A glutamine sits in the middle of this site, on a helix it shares with several arginines. The target is an archaeal UPF0147 family protein, possibly just one domain of it, and our binder is a nanobody of 124 residues.

Here is the target: MKAEQLNPLADVITVLGDIASDQNVPRNVRARMQGLLSRMQSPAEQSVKVHDAHNALDEVSGDINLDPFTRTQVYSAISMLEKLQ

And here is the starting design: QVQLVESGGGLVQPGGSLRLSCAASGFTLSKATMAWFRQAPGKEREGVSWLGPFIDRTTYVDSVKDRFTISRHNANNTVYLQMNMLKPEDTAIYYCAAEVYDESSGGYELKDYWGQGTQVTVSS

Computed backbone of the complex, before any changes:
């Protein structure tokens, strides 16, 4: 099977959008995801976006009140970003 | 300044349909969570439908699922709520709401905005 490299930013954006849309996710986390999504739509270089997203998600992953499902989504997005660094 | 203006309410018979509109200005519609809430007499305001930012994830309260549809038309900055198979218990004031990312907050704050509401009455 040939594994084609997907556009990892597209997959990351989808995960961020899912978190931002989930009303069970705390408002401060949803705000962070919306802010990050807005910056990822900018014309900045991919490397800048990857670094920005990784830092933001690292901060969110440290939130002890994050529910397990959302925490898994955050770790998944971080994993996608690490493949680009 | 952010503004939300609802329209399309009215009196309709059970089983009928209405389409509510929410004209928005002062922010980028696709970047916000847009929602409809309703408040019946003597009851607390309740969420009805949500449309998430960027990827347009839709969510509905169980009582309206398969009857109501939220949609966004970015070209005219308008959000719609199509309401089908209306029942007397859907009678309420319907409010358009927006959760808007405040870019001046450094990514930590959402601001809430509300319209003034539009009355929907379902009665024989």
């Amino acid at each position: 099977m040939k594994a084609e490299q997907l556009n990892p930013l597209a997959d990351v954006i989808t995960v961020l959008g899912d978190i931002a849309s989930d009303q069970n996710v705390p408002r401060n986390v949803r705000a962070r995801m919306q802010g990050l999504l807005s910056r990822m739509q900018s014309p900045a270089e991919q490397s800048v976006k990857v670094h920005d997203a990784h830092n933001a998600l690292d901060e969110v992953s440290g939130d002890i009140n994050l529910d397990p499902f959302t925490r898994t989504q955050v770790y998944s997005a971080i994993s996608m970003l690490e493949k680009l660094q | 300044q952010v503004q939300l203006v609802e329209s399309g309410g009215g009196l309709v018979q059970p089983g009928g349909s209405l389409r509510l509109s929410c004209a928005a200005s002062g922010f980028t519609l696709s970047k916000a969570t847009m929602a409809w809430f309703r408040q019946a007499p003597g009851k607390e305001r309740e969420g009805v439908s949500w449309l998430g930012p960027f990827i347009d994830r839709t969510t509905y309260v169980d009582s309206v699922k398969d009857r109501f549809t939220i949609s966004r038309h970015n070209a005219n900055n308008t959000v719609y709520l199509q309401m089908n198979m209306l029942k007397p218990e859907d009678t309420a004031i319907y409010y358009c709401a927006a959760e808007v990312y405040d870019e001046s907050s450094g990514g930590y704050e959402l601001k809430d905005y509300w319209g003034q509401g539009t009355q929907v009455t379902v009665s024989s």

Every structure and verdict you will meet is computed, with nothing measured at the bench. Residues are numbered sequentially along each chain, without an antibody numbering scheme.

That central glutamine is the target's Gln34, and the binder reaches it with all three CDR loops. CDR2 also spreads over a mostly helical surface running from Gly17 to Gln23 and from Leu37 to Gln41, while CDR3 faces the target's Arg27, Arg30 and Arg32. Each mutant is built on the current lead and judged against it, beginning with the starting design.

We start with K31R+Y101F, which is predicted to be neutral. In CDR1, arginine makes the same hydrogen bond to the target's Ser38 that lysine did. In CDR3, phenylalanine keeps the ring against the target's Gln34 and Gly35 and also reaches Ala31. Both changes are conservative, and the lead stays.

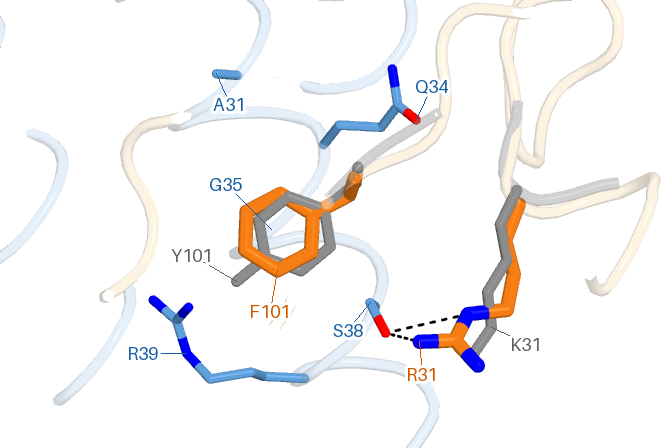
Y101F and K31R beside target Ala31, Gln34, Gly35 and Ser38, with old side chains gray, new ones orange and target residues blue. Each close-up shows one of several predicted models, with close polar atoms joined by dashes; the description keeps to bonds found in a majority of the models.

I55Q+Y108Q underperforms in silico. The binder's Ile55 lay against the target's Gly17 and Asp18, whereas glutamine moves to Ile13, and neighboring binder Arg57 loses touch with target Ser21. In CDR3, Gln108 only grazes the target, giving up tyrosine's packing against Arg32 and hydrogen bond to Glu59. Either change could be responsible.

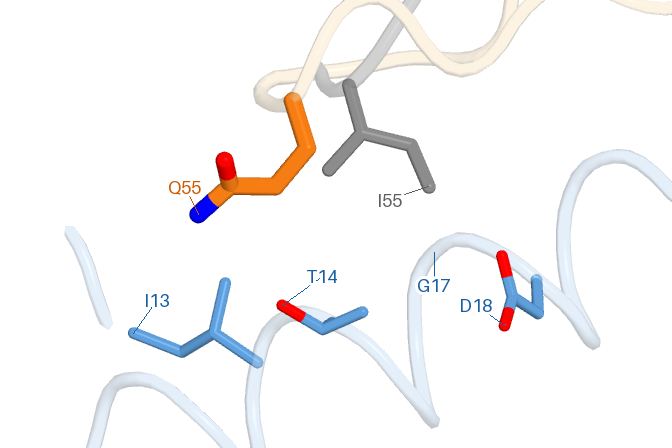
I55Q with target Ile13, Thr14, Gly17 and Asp18.

With I55V+R57K, the ranking is essentially unchanged. Valine rests against the target's Ile13 and Gly17. Lysine preserves the salt bridge to target Asp18, though not the contact with Ser21, and binder Glu99 gains a backbone hydrogen bond to target Gln34. Keeping a branched hydrocarbon beside a positive charge may be why the pair is tolerated.

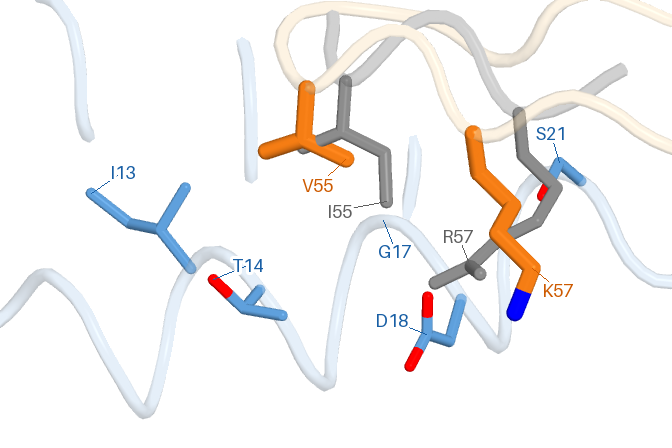
I55V and R57K with target Ile13, Gly17, Asp18 and Ser21.

E99S+G107S ranks far worse. In the lead, Glu99 forms salt bridges with the target's Arg27 and Arg30, and Gly107 makes a backbone-to-backbone hydrogen bond with Arg32. The mutant cannot be placed reliably on the target. Losing the negative charge is a plausible cause, although serine could also disturb a loop shape that glycine permits.

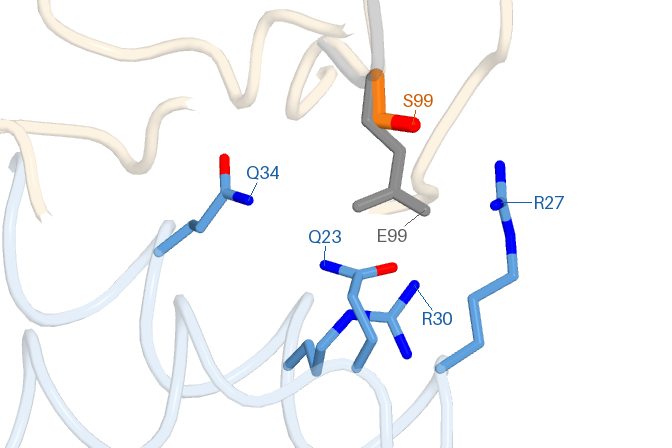
E99S laid onto the earlier design's pose, near target Arg27 and Arg30.

For F54H+Y108W, predicted affinity holds about level. The binder's Phe54 covered the target's Leu37, Ser38 and Gln41, and histidine retains only Leu37. Tryptophan, meanwhile, spreads across target Asn28, Arg32 and Glu59. Both positions remain aromatic, and a gain at one might mask a loss at the other.

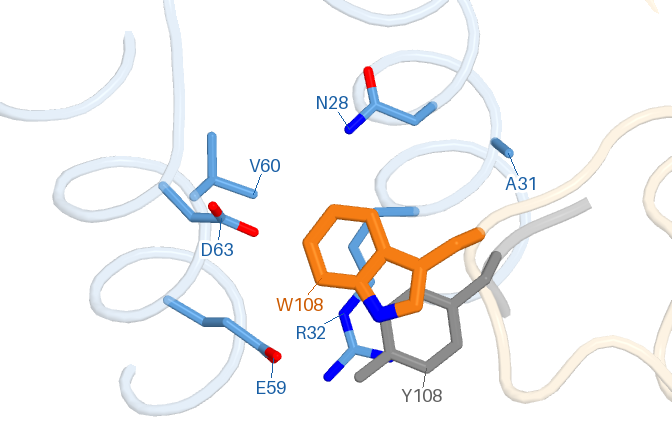
Y108W with target Asn28, Arg32 and Glu59.

G107W+K111Y is inferior by the score. The backbone hydrogen bond from binder position 107 to target Arg32 disappears, and the tryptophan finds no lasting contact in exchange. Tyr111, like the lysine before it, merely brushes target Arg27. Large rings seem to offer little when they do not engage the target.

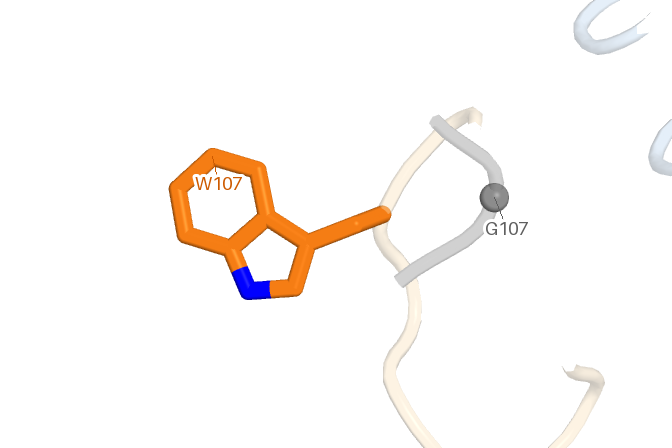
G107W, with the old binder laid onto the new pose and no target residue near enough to draw.

Predicted affinity decreases with F54M+E109W. Methionine keeps the target's Leu37 and Gln41 but lets go of Ser38, while binder Pro53 picks up Leu37. Position 109 stays on the fringe of target Ala31. A flexible chain may cover this helix less well than a flat ring, though the tryptophan could share the blame.

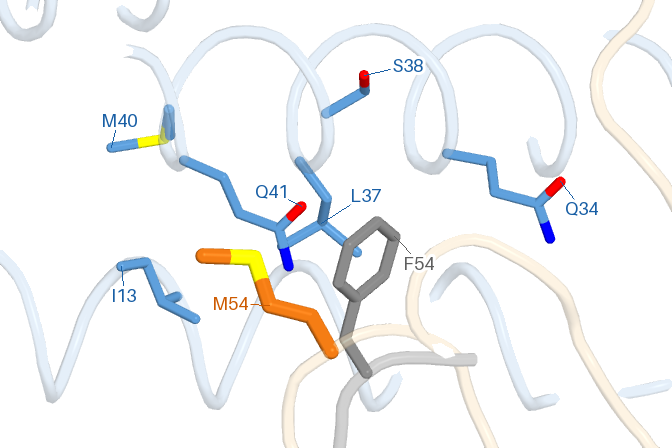
F54M with target Leu37, Ser38 and Gln41.

R57K+Y101F outperforms the lead in silico. Lys57 keeps both the salt bridge to target Asp18 and the contact with Ser21, and now also nestles against Asp18. Phe101 covers target Gln34 and Gly35 as tyrosine did. Each change appeared earlier in a neutral pair, so this snugger fit may depend on context. Both go forward in the new lead.

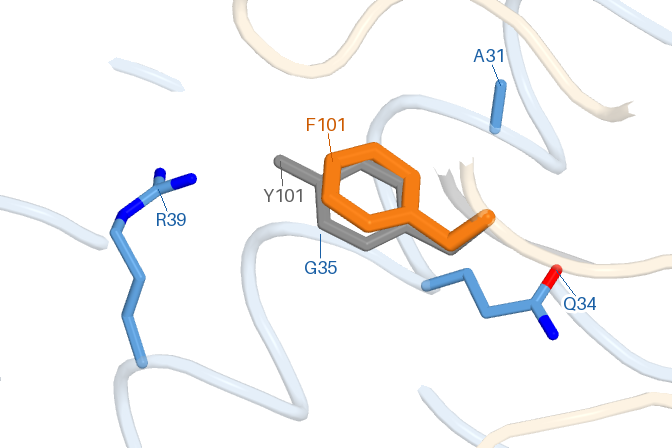
Y101F with target Ala31, Gln34 and Gly35.

F54L+F101Y is predicted to be deleterious. Leucine, like methionine, holds the target's Leu37 and Gln41 without Ser38, and the restored tyrosine rests only on Gly35, losing Gln34. Coverage of this helix shrinks in both places, which hints that hydrophobicity alone is not enough at binder position 54.

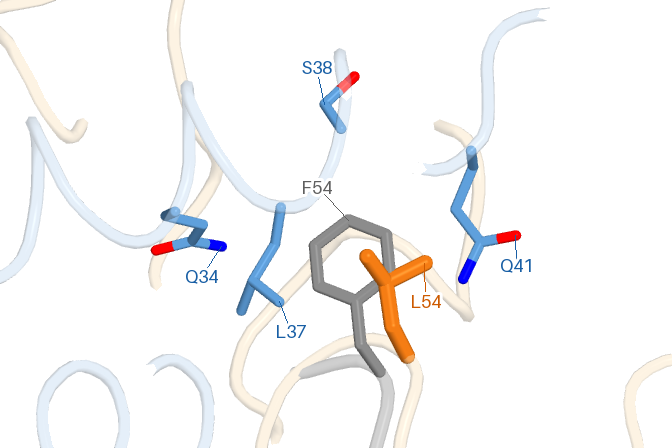
F54L with target Gln34, Leu37, Ser38 and Gln41.

K31T+F101Y ranks about level with the current lead. Threonine gives up lysine's hydrogen bond to target Ser38 and just skims Gln34, while Tyr101 settles against target Ala31 and Gly35. So that hydrogen bond looks dispensable, and binder position 101 can apparently take either ring. We keep Lys31 and Phe101.

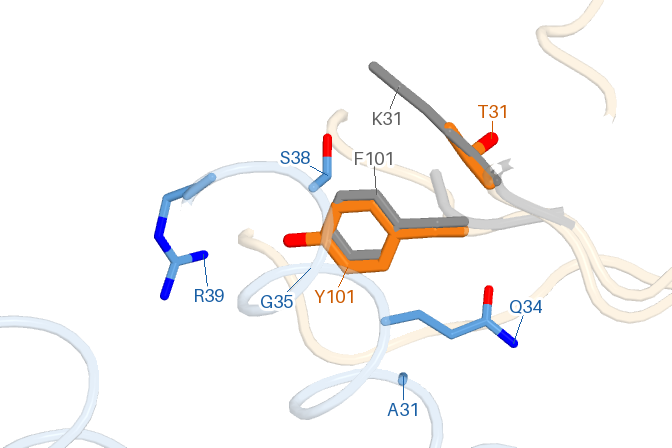
F101Y and K31T with target Ala31, Gln34, Gly35 and Ser38.

Y108Q+E109Y is superior by the score. Gln108 trades tyrosine's packing against target Arg32 for glancing contact with Ala31, Arg32 and Arg39, and Tyr109 is as marginal at Ala31 as glutamate was. These contacts do not explain the gain. Y108Q also belonged to an earlier losing pair, so its effect alone is unknown. This mutant becomes the lead.

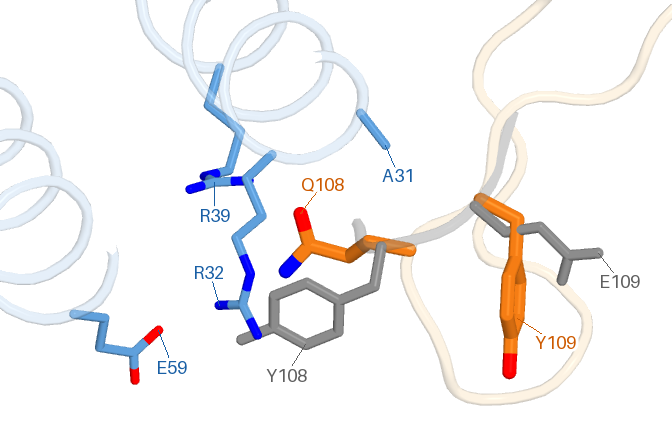
Y108Q and E109Y with target Ala31, Arg32, Arg39 and Glu59.

Predicted affinity falls sharply for T33K+E99D+Y109R+L110V, and no dependable complex emerges. In the lead, Thr33 hydrogen-bonds to target Gln34, Glu99 bridges Arg27 and Arg30, and Leu110 lies across Arg30, Ala31 and Gln34, its backbone bonded to Arg27. Aspartate and valine shorten the reach, while lysine and arginine add positive charge near an already positive surface. Any of these could contribute.

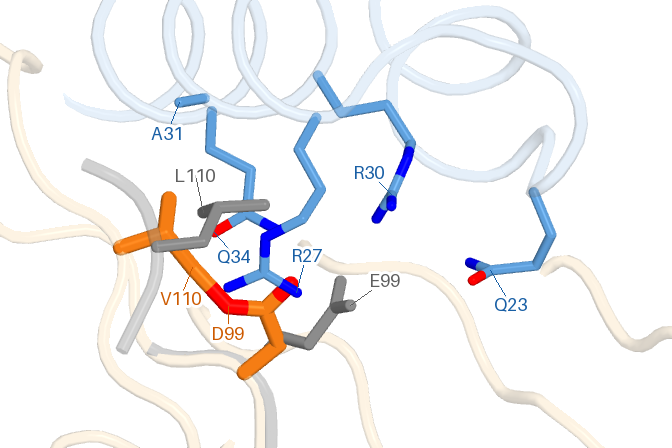
E99D and L110V laid onto the earlier design's pose, near target Arg27, Arg30, Ala31 and Gln34.

P53A+Y109R underperforms by a wide margin in silico. The binder's Pro53 spans target Ala20 and Gln34, but alanine reaches only Gln34, and binder Lys57 slips off target Ser21. Arg109 remains peripheral to target Ala31. Proline may both fill this spot and brace CDR2, although the added positive charge is a suspect too.

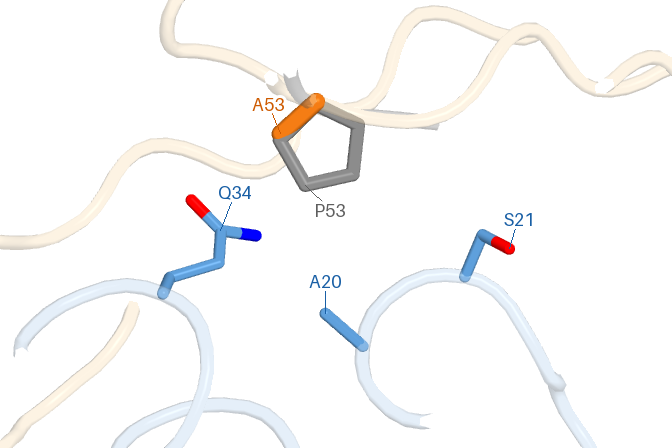
P53A with target Ala20, Ser21 and Gln34.

P53M+D112V is predicted to be strongly deleterious. It removes the proline seated between target Ala20 and Gln34, together with the salt bridge from binder Asp112 to target Arg27, which valine cannot form. The binding arrangement becomes too uncertain to read, and we cannot divide the cost between the two.

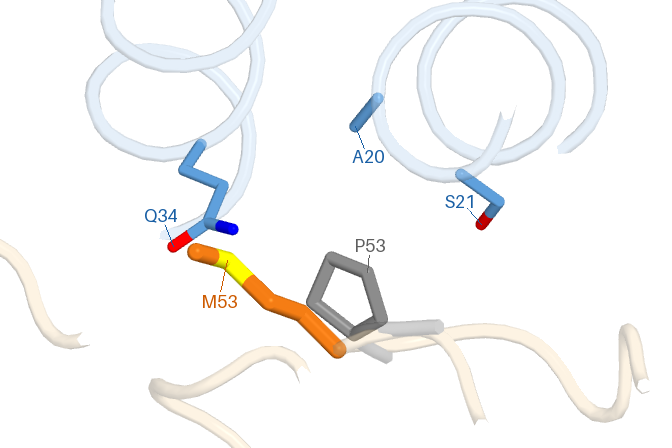
P53M laid onto the earlier design's pose, near target Ala20, Ser21 and Gln34.

G52D+F54L ranks much worse, with no trustworthy placement on the target. The binder's Gly52 sat just within reach of target Ser21, so aspartate might crowd that spot or repel nearby Asp18. Leucine also replaces the ring over target Leu37, Ser38 and Gln41. Its milder showing in an earlier pair casts some suspicion on the aspartate.

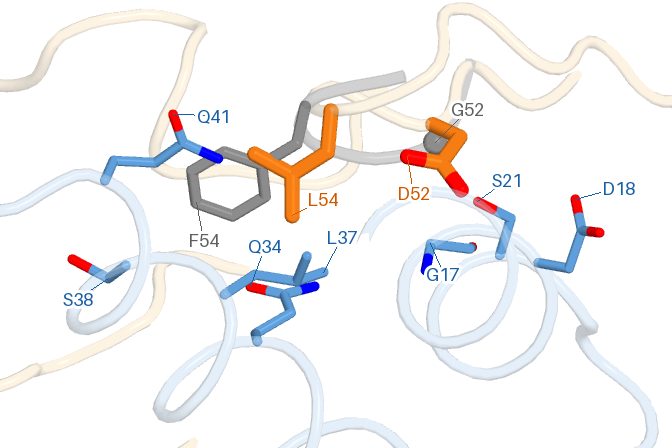
F54L and G52D laid onto the earlier design's pose, near target Asp18, Ser21, Leu37, Ser38 and Gln41.

With W50H+F54Q, predicted affinity decreases. Histidine still meets the target's loop residue Gln23, as tryptophan did. Glutamine touches target Leu37 and Gln41 and even hydrogen-bonds to Ser38. The same partners are engaged, then, but smaller and more polar side chains probably bury less surface against them.

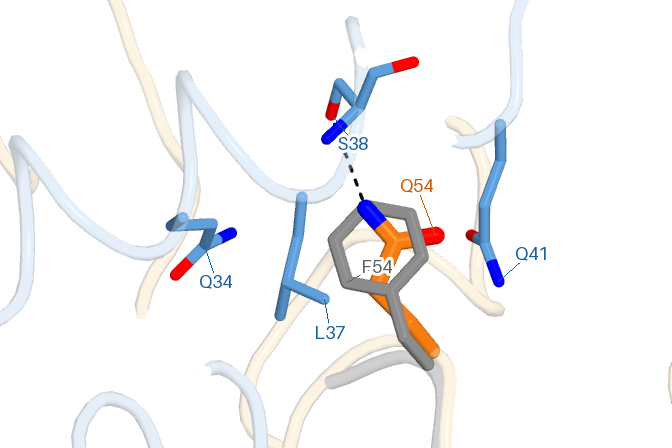
F54Q with target Gln34, Leu37, Ser38 and Gln41.

K31S+A32N+S105D+G106D is predicted to be beneficial. In the current lead, CDR1 residues Lys31 and Ala32 only graze target Gln34. Now Ser31 makes a backbone hydrogen bond to it and Asn32 adds a hydrogen bond too, plausibly satisfying its amide, though binder Lys57 loses its close packing against target Asp18. Positions 105 and 106 make no persistent contact before or after, but their new negative charges may complement the target's arginines from a distance. The credit cannot be split, and all four changes enter the lead.

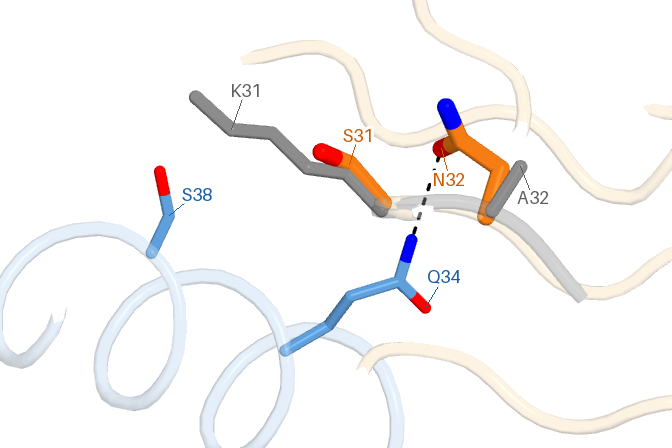
K31S and A32N with target Gln34 and Ser38.

F54M+L110F ranks worse. Phe110 keeps the backbone hydrogen bond to target Arg27 and extends leucine's coverage of Arg30 and Ala31 to Arg27 and Gln34, while binder Gln108 closes in on Ala31. But Met54 loses target Gln41, and binder Ile55 loses target Thr14. The extra contact in CDR3 apparently fails to offset the losses in CDR2, or the larger ring is itself a poor fit.

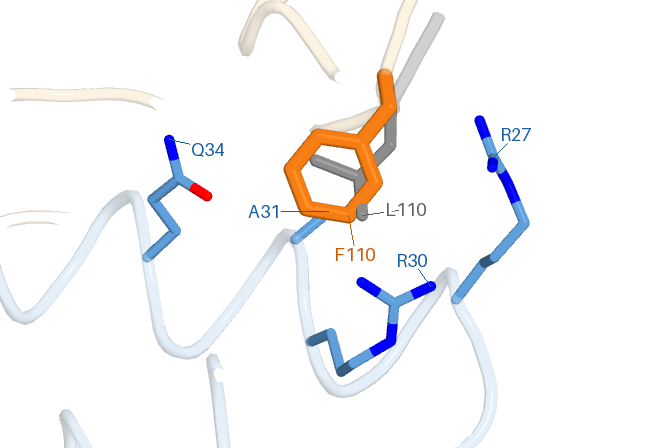
L110F with target Arg27, Arg30, Ala31 and Gln34.

P53H+F54S is far inferior by the score. Histidine leaves the target's Ala20 and sits against Gln34 and Leu37, while serine keeps none of phenylalanine's contacts. The losses spread, with binder Asn32 giving up its hydrogen bond to target Gln34, and binder Lys57 parting from both Asp18 and Ser21. That suggests the proline and phenylalanine together help seat their neighbors.

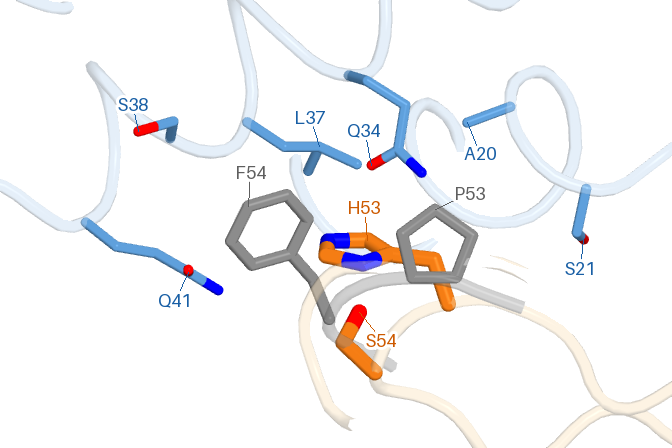
P53H and F54S with target Ala20, Gln34, Leu37, Ser38 and Gln41.

That leaves the lead from K31S+A32N+S105D+G106D as the best design overall, also carrying R57K+Y101F and Y108Q+E109Y. It ranks far better than the start, and its interface is predicted with confidence.

Here is its sequence: QVQLVESGGGLVQPGGSLRLSCAASGFTLSSNTMAWFRQAPGKEREGVSWLGPFIDKTTYVDSVKDRFTISRHNANNTVYLQMNMLKPEDTAIYYCAAEVFDESDDGQYLKDYWGQGTQVTVSS

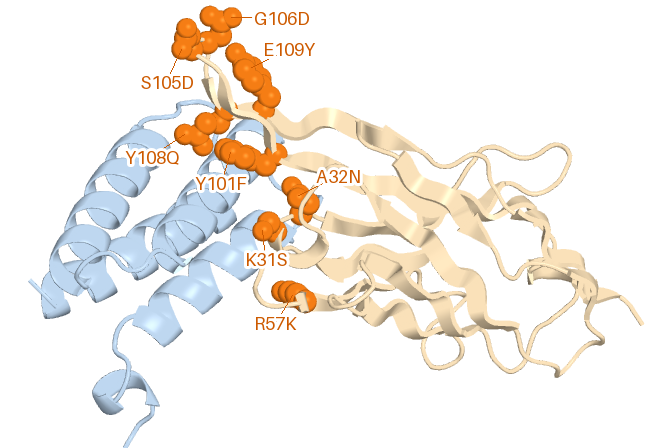
The whole final complex, with the target pale blue, the binder pale orange and side chains that differ from the start as orange spheres.

So what does this target want? Around its Gln34, the predictions favor small polar binder residues, Ser31 and Asn32, that offer hydrogen bonds, with an aromatic ring at 101 lying over Ala31, Gln34 and Gly35. In CDR2, they favor Pro53 against target Ala20 and Gln34, and Phe54 across Leu37, Ser38 and Gln41. Around that pair, the binder keeps a large ring at 50 for target Gln23, a branched hydrophobic residue at 55 over Gly17, and a positive charge at 57 for Asp18.

Facing the target's Arg27 and Arg30, the predictions favor acids, Glu99 and Asp112, with Leu110 lying alongside and bonding to Arg27 through its backbone. Binder positions 108 and 109 sit at the edge, where the preferred chemistry is less clear.

Because changes always came in groups, the warnings are inferences. The predictions argue against replacing the binder's Pro53, putting a nonaromatic residue at 54, shortening or removing the acids at 99 and 112, adding side chains at Gly52 or Gly107, and bringing more positive charge toward the target's arginines.